Editing a minibinder against a bacterial DUF1398 domain-containing protein

Target sequence: MNAIELVQGAMKKAEKIRPKVGGFPYLAECMREAGVLKNVWTLPVGQSTFWTSAGVISVTNSPMVSGFHEVPVFDQEALIKALRADQAGQTTFPEFLSATWEAGVISYEADFSERKVTYLGSQGESYVEAYPAVEIH

Starting binder: RREEIVRRIRELLERLARLAEEGDKEGFRRVLLEIFDAVEELVEEDDSPETEELLQRFKLRMIQLYAQIYSMSPQ

This is the structural model for those sequences.
Amino acid sequence: MNAIELVQGAMKKAEKIRPKVGGFPYLAECMREAGVLKNVWTLPVGQSTFWTSAGVISVTNSPMVSGFHEVPVFDQEALIKALRADQAGQTTFPEFLSATWEAGVISYEADFSERKVTYLGSQGESYVEAYPAVEIH
Amino acid sequence: RREEIVRRIRELLERLARLAEEGDKEGFRRVLLEIFDAVEELVEEDDSPETEELLQRFKLRMIQLYAQIYSMSPQ
């Protein structure tokens, strides 16, 4: 199977089994089982990249920022507020992305084998959140 | 009736795109599951190289739209 099929198959399985709230660990475990190693979201350009055992695919959306912009200073407290609001179901994905950009995040990576998400700022700052393993069988 | 299934998938993908733009996760999930079923129906109907290439494009479009509406952040 190629990378497109690995990712699509993982999404298909996840959508059949994951709860409406707290569903990310289930999606992530479906990704890990399928051989998807990590996903990286690059905020300035709105790009989502999947690294898989069968190759790398990238999908693009409209850029979040255009023209000339200073990158906001990394603000971990603001980032945590954005994360908790999204985890509570209080934000849409575009609102979540906007809030993380305003908190100074330039990219974030979900590592499906280590079960952690790392948020990166422009000066080498990082914030890491782990998520639990779950049963998907 | 390969052509009818293909037309149905295209229409569902257009609907999926609007649902992603609106942020309607419940509607998105329902339509996405419909597309999964239609894709499976198409695979059973035709195994030609042309159909396989088309299926890859449909799957990539589904991934693109999925990434547009769901964060990869822990709960």

The site combines a helical face of the target, including Ile4, Met11 and Glu15, with strand residues such as Trp41 and Phe50 and the nearby Phe93 and Phe96. The binder meets it with helices 2 and 3 and a tail loop. Every structure here, and every verdict on binding, is computed rather than measured.

Edits always refer to the binder. Residues with three-letter names are the target's unless marked as the binder's.

1. Q: Helix position 40 forms a salt bridge with Lys12, 56 hydrogen-bonds to Asn2 and Glu5, 60 rests on Ile4, and tail position 75 grazes the target. What do you predict for E40R, Q56M, L60N and Q75L together? A: Probably much weaker engagement. The mutant has no reliable modelled pose. Placing a positive charge beside Lys12 may contribute, but no edit is isolated.

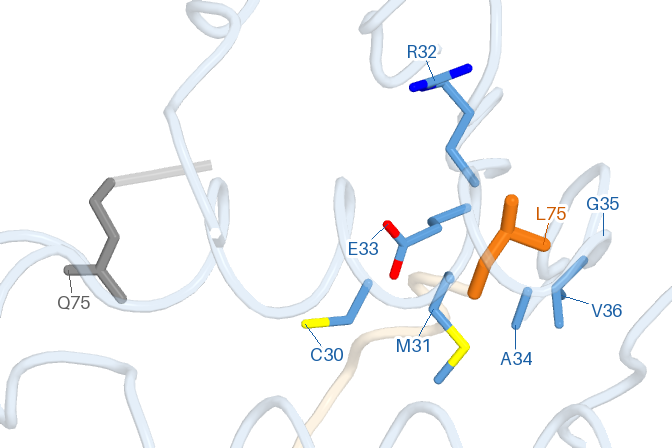
Q75L laid onto the earlier design's pose near target Cys30 to Val36, with the old side chain gray, the new one orange and target residues blue. The close-ups each come from a single predicted structure, whose polar contacts are dashed; only those that persist from model to model count as bonds in the text.

2. Q: Helix position 36 lies against Gln8 and Lys12, 63 against Ile4, Val7, Gln8, Met11 and Phe50, and 70 against Arg18. Do F36T, I63F and Y70N hurt binding? A: Yes, predicted binding suffers badly. Again no dependable pose emerges, so contacts cannot explain the loss.

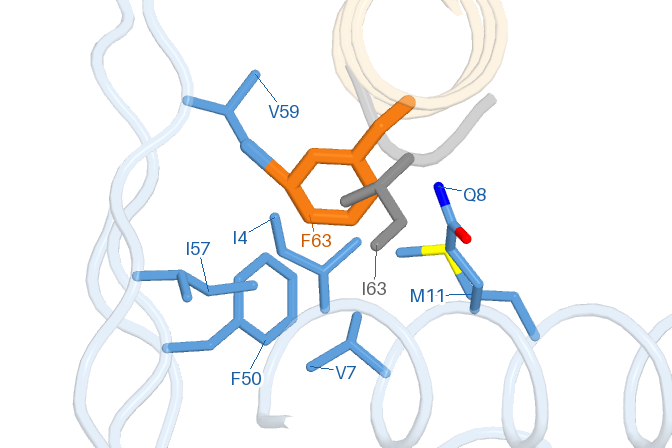
I63F among target Ile4, Val7, Met11 and Phe50.

3. Q: In helix 3, position 56 bonds to Asn2 and Glu5, and 59 pairs with Glu5; loop position 71 touches Phe93 and Phe96. Do Q56W, K59R and S71I enhance binding? A: No, they reduce predicted binding. The new tryptophan and arginine both reach Ile4, and the isoleucine moves to Phe50. Losing both polar links to Glu5 may be the cost.

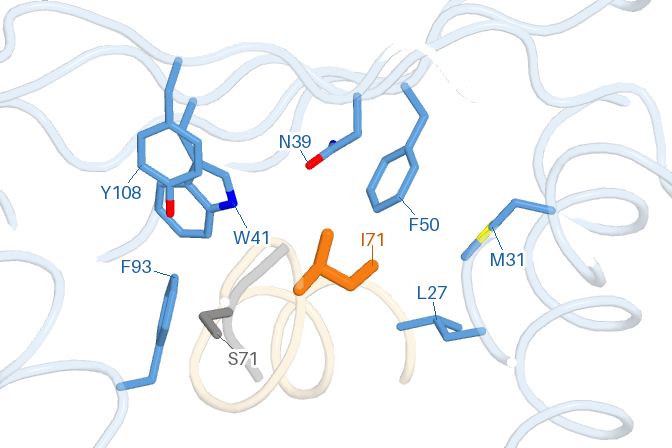
S71I near target Trp41, Phe50 and Phe93.

4. Q: The alanine at 67 in helix 3 only brushes Trp41, Ser48, Val59 and Phe93. Could A67L weaken the interaction? A: Unlikely; it is predicted to strengthen it. Leucine settles against Trp41, Phe50 and Val59, probably filling hydrophobic space that alanine leaves open. This mutant becomes the running best.

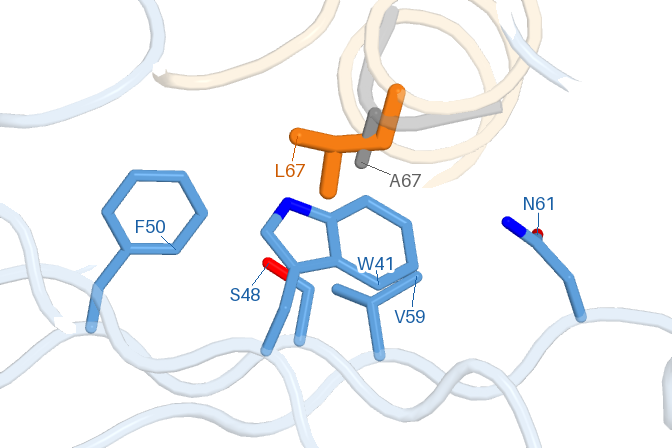
A67L beside target Trp41, Phe50 and Val59.

5. Q: Position 67 now sits in that pocket, and 68 skims Asn61; in the tail, 73 touches Phe96 and 75 bonds backbone to backbone with Gly22. What do you expect from L67Y, Q68N, S73P and Q75L? A: Probably much weaker engagement. The tyrosine loses Val59, the proline shifts to Phe24, Tyr108 and Val117, and the Gly22 bond disappears. A crowded pocket or a reshaped tail could be responsible.

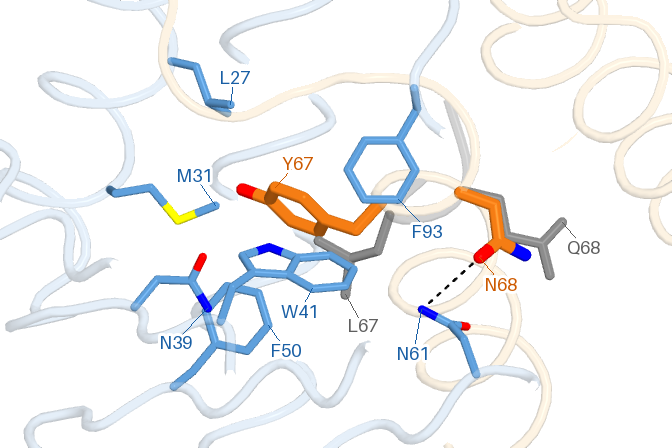
L67Y and Q68N near target Trp41, Phe50 and Asn61.

6. Q: Helix position 33 touches Glu15, 59 pairs with Glu5, and 66 covers Met11 and Leu27 while hydrogen-bonding to Glu15 and Arg18. Do L33F, K59I and Y66R hurt binding? A: Yes, severely, by prediction. The new arginine pairs with Glu15 but sits near the like-charged Arg18 and leaves Leu27. Isoleucine cannot keep the Glu5 salt bridge. Both changes plausibly contribute.

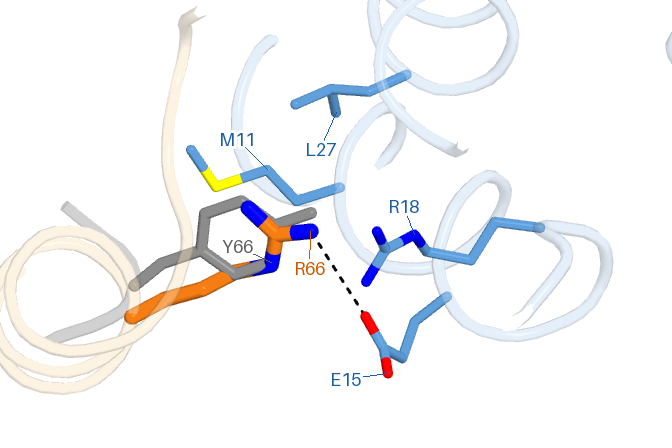
Y66R with target Met11, Glu15, Arg18 and Leu27.

7. Q: Position 36 in helix 2 meets Gln8 and Lys12, 69 in helix 3 grazes Phe93, and 75 bonds to Gly22. Do F36M, I69V and Q75N enhance binding? A: No, predicted binding falls sharply. Methionine keeps only Lys12, and the tail's backbone bonding shifts to Gly23 and Phe24. These modest changes do not explain so large a drop.

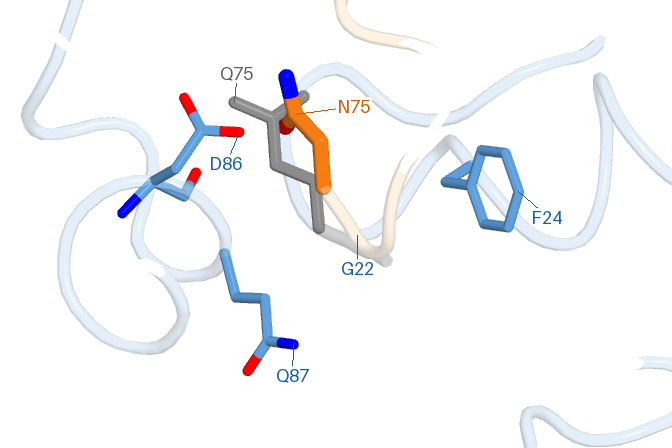
Q75N near target Gly22, Phe24, Asp86 and Gln87.

8. Q: Position 60 rests on Ile4, 66 spans Met11, Glu15, Arg18 and Leu27, and 75 holds Gly22. Could L60F, Y66D and Q75H weaken the interaction? A: Yes, they likely weaken it. Phenylalanine adds Val59 and histidine meets Gln87, but aspartate gives up the ring's hydrogen bonds and puts negative charge beside Glu15, a plausible penalty.

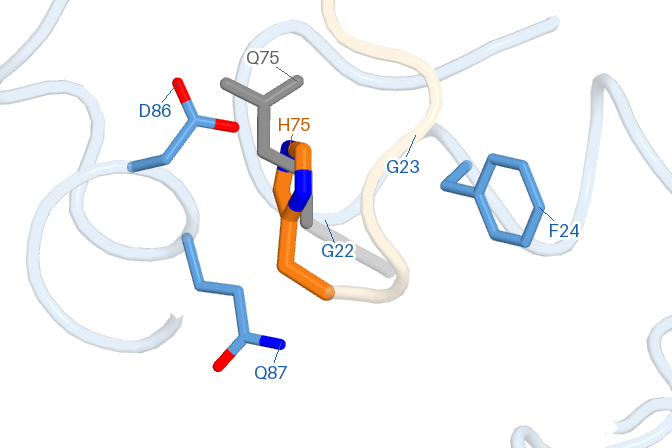
Q75H near target Gly22, Phe24 and Gln87.

9. Q: Position 56 bonds to Asn2 and Glu5, 63 nestles among Ile4, Val7, Gln8 and Met11, and 75 bonds to Gly22. What do you predict for Q56F, I63V and Q75N? A: Probably weaker engagement. Phenylalanine trades hydrogen bonds for contact with Ile4, and asparagine bonds to Asp86. Valine keeps the same neighbours, though it may fill the space less well.

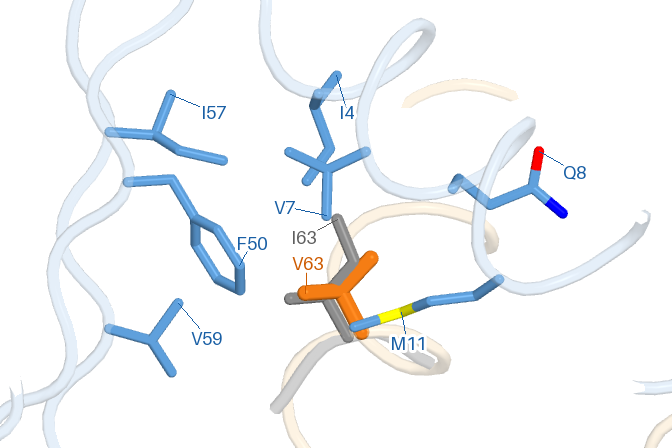
I63V among target Ile4, Val7, Gln8 and Met11.

10. Q: Position 56 bonds to Asn2 and Glu5; in the tail, 72 lies against Leu27, Asn39, Trp41 and Phe112, and 73 against Phe96. Do Q56A, M72F and S73M hurt binding? A: Yes, predicted binding suffers greatly. Alanine loses steady contact, while both tail residues touch more of the target, including Met31 and Leu83. Their added bulk may fit poorly, but the contacts do not settle this.

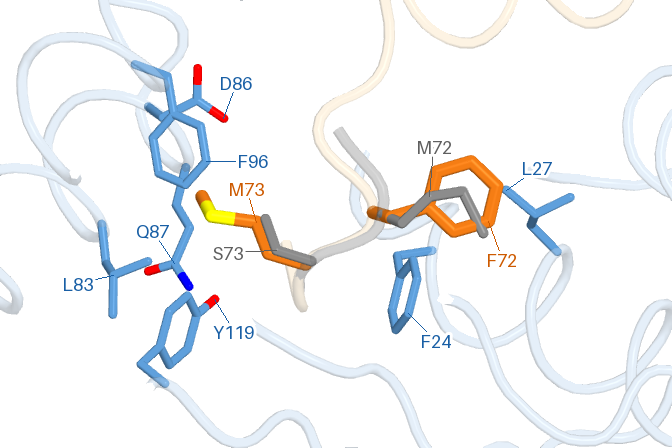
M72F and S73M near target Phe24, Leu27, Leu83 and Phe96.

11. Q: The tyrosine at 66 in helix 3 covers Met11 and Leu27 and bonds to Glu15 and Arg18. Does Y66H alone enhance binding? A: No, it reduces predicted binding. Histidine keeps the packing partners and the Glu15 bond but misses Arg18. Tyrosine's longer reach probably suits this spot, which fits the losses in mutants carrying arginine or aspartate here.

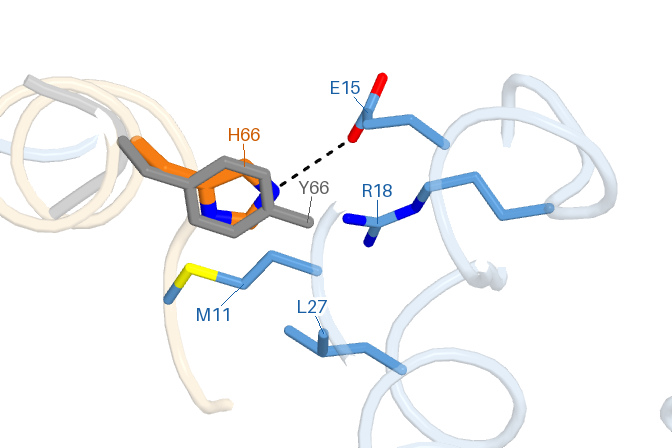
Y66H with target Met11, Glu15, Arg18 and Leu27.

12. Q: In helix 3, position 57 has no steady partner and 67 meets Trp41, Phe50 and Val59; tail position 73 touches Phe96. Could R57Q, L67S and S73T weaken the interaction? A: Unlikely; it is predicted to stay similar. Serine only skims the pocket, but threonine adds Tyr108 and Tyr119, and the binder's Ile63 regains Phe50. These gains may compensate. The running best keeps its leucine.

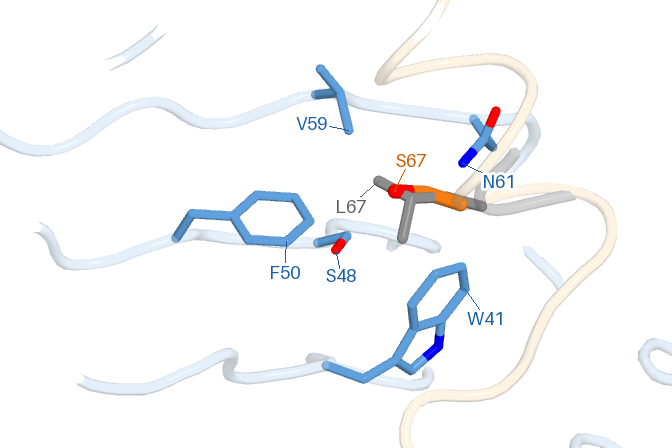
L67S beside target Trp41, Phe50 and Val59.

13. Q: The serine at tail position 73 touches Phe96. What do you expect from S73H alone? A: Probably no real change in engagement. Histidine hydrogen-bonds to Asp86 and adds Leu83 and Gln87, yet the extra contacts bring no clear benefit. The edit is not kept.

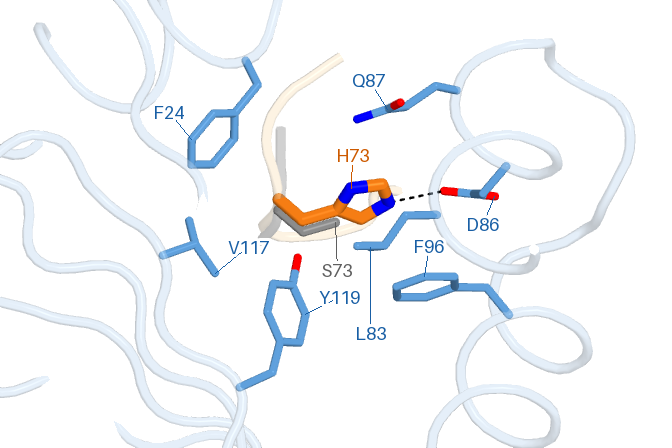
S73H near target Leu83, Asp86, Gln87 and Phe96.

14. Q: Helix position 59 pairs with Glu5 and touches Gln8, while in the loop 71 meets Phe93 and Phe96, and 73 meets Phe96. Do K59R, S71G and S73H hurt binding? A: No, they are predicted to help, and all three enter the running best. Arginine hydrogen-bonds to Gln8 and lies along Ile4 and Glu5. Histidine bonds to Asp86 and meets Phe93, Phe96 and Tyr108. Glycine makes little contact but may let the tail seat the histidine differently; the credit belongs to the combination.

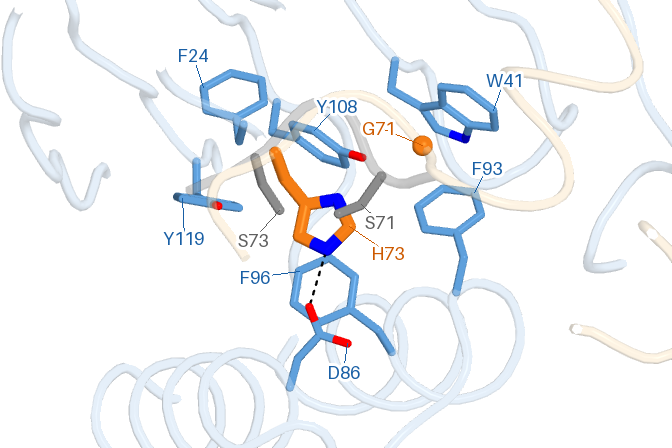
S73H and S71G near target Asp86, Phe93, Phe96 and Tyr108.

15. Q: Position 11 in helix 1 has no lasting contact with the target. Does E11R enhance binding? A: No, predicted binding is essentially unaltered. Arginine finds no partner either, probably because it lies away from the interface. The running best stands.

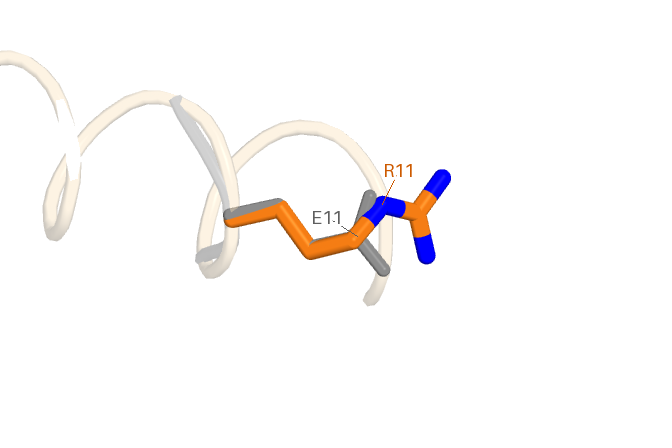
E11R, with no target residue close enough to draw.

16. Q: In helix 2, position 32 grazes Glu15, 36 meets Gln8 and Lys12, and 40 pairs with Lys12; tail position 75 touches the target only lightly. Could L32F, F36A, E40D and Q75H weaken the interaction? A: Unlikely; they are predicted to strengthen it, and all four join the running best. Phenylalanine covers Met11 and Glu15, the binder's Asp37 and Asp40 both pair with Lys12, and the tail's backbone bonds to Gly23. Moving the ring from 36 to 32 may seat helix 2 better, though no edit is isolated.

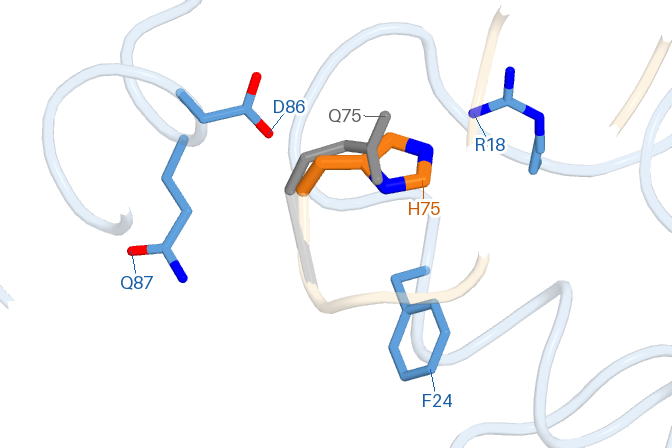
Q75H near target Arg18, Phe24, Asp86 and Gln87.

17. Q: In helix 3, position 56 bonds to Glu5, 67 meets Met11, Trp41, Phe50 and Val59, and 69 grazes Phe93. What do you predict for Q56A, L67S and I69V? A: Probably little change in engagement. The Glu5 bond goes and serine retains only Trp41, but the binder's Ile63 picks up Phe50 and Val59, perhaps covering for the leucine. These edits are not kept.

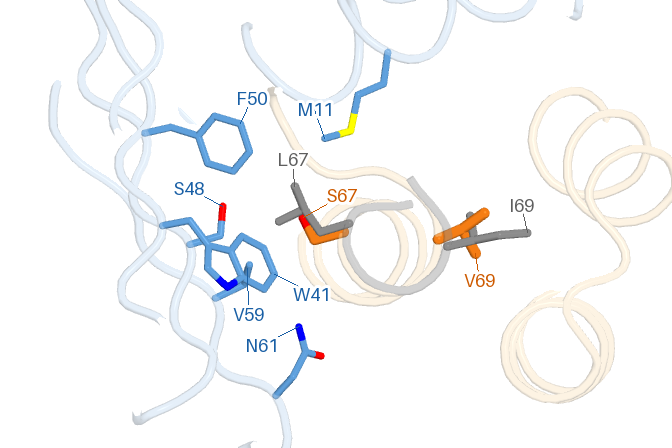
L67S and I69V near target Met11, Trp41, Phe50 and Val59.

The overall best is mutant 16, which carries A67L, K59R, S71G, S73H, L32F, F36A, E40D and Q75H. It has a confidently modelled interface and is predicted to bind far better than the start.

Final binder: RREEIVRRIRELLERLARLAEEGDKEGFRRVFLEIADAVDELVEEDDSPETEELLQRFRLRMIQLYLQIYGMHPH

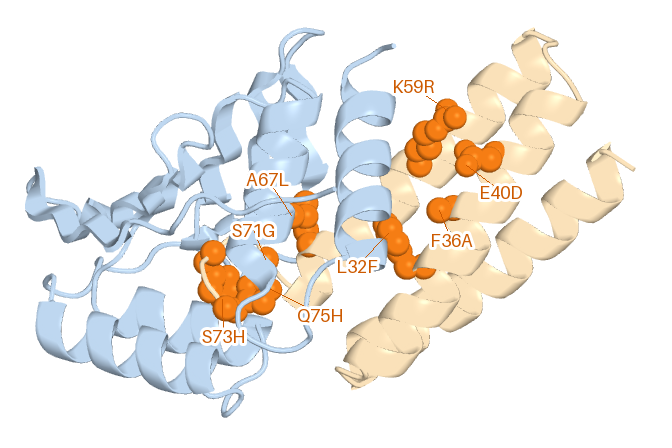
The final complex, with the target pale blue, the binder pale orange and side chains that differ from the start as orange spheres.

The predictions favor a hydrophobic centre on helix 3: isoleucine at binder position 63 against Ile4, Val7 and Met11, and leucine at 67 against Trp41, Phe50 and Val59. Leucine beats alanine there, although serine is tolerated alongside other edits. Position 66 favors tyrosine, which covers Met11 and Leu27 while bonding to Glu15.

Around this centre, the favored combinations place arginine at 59 by Glu5 and Gln8, acidic residues at 37 and 40 by Lys12, and phenylalanine at 32 with alanine at 36. In the tail, they pair glycine at 71 with histidine at 73 near Asp86, and keep methionine at 72 against Phe24 and Leu27.

The predictions argue against replacing the tyrosine at 66. Less certainly, since these edits come in groups, they disfavor like charges beside Lys12, Glu15 or Arg18, and aromatic rings at 56, 63, 67 or 72. Extra contacts alone do not ensure better predicted binding.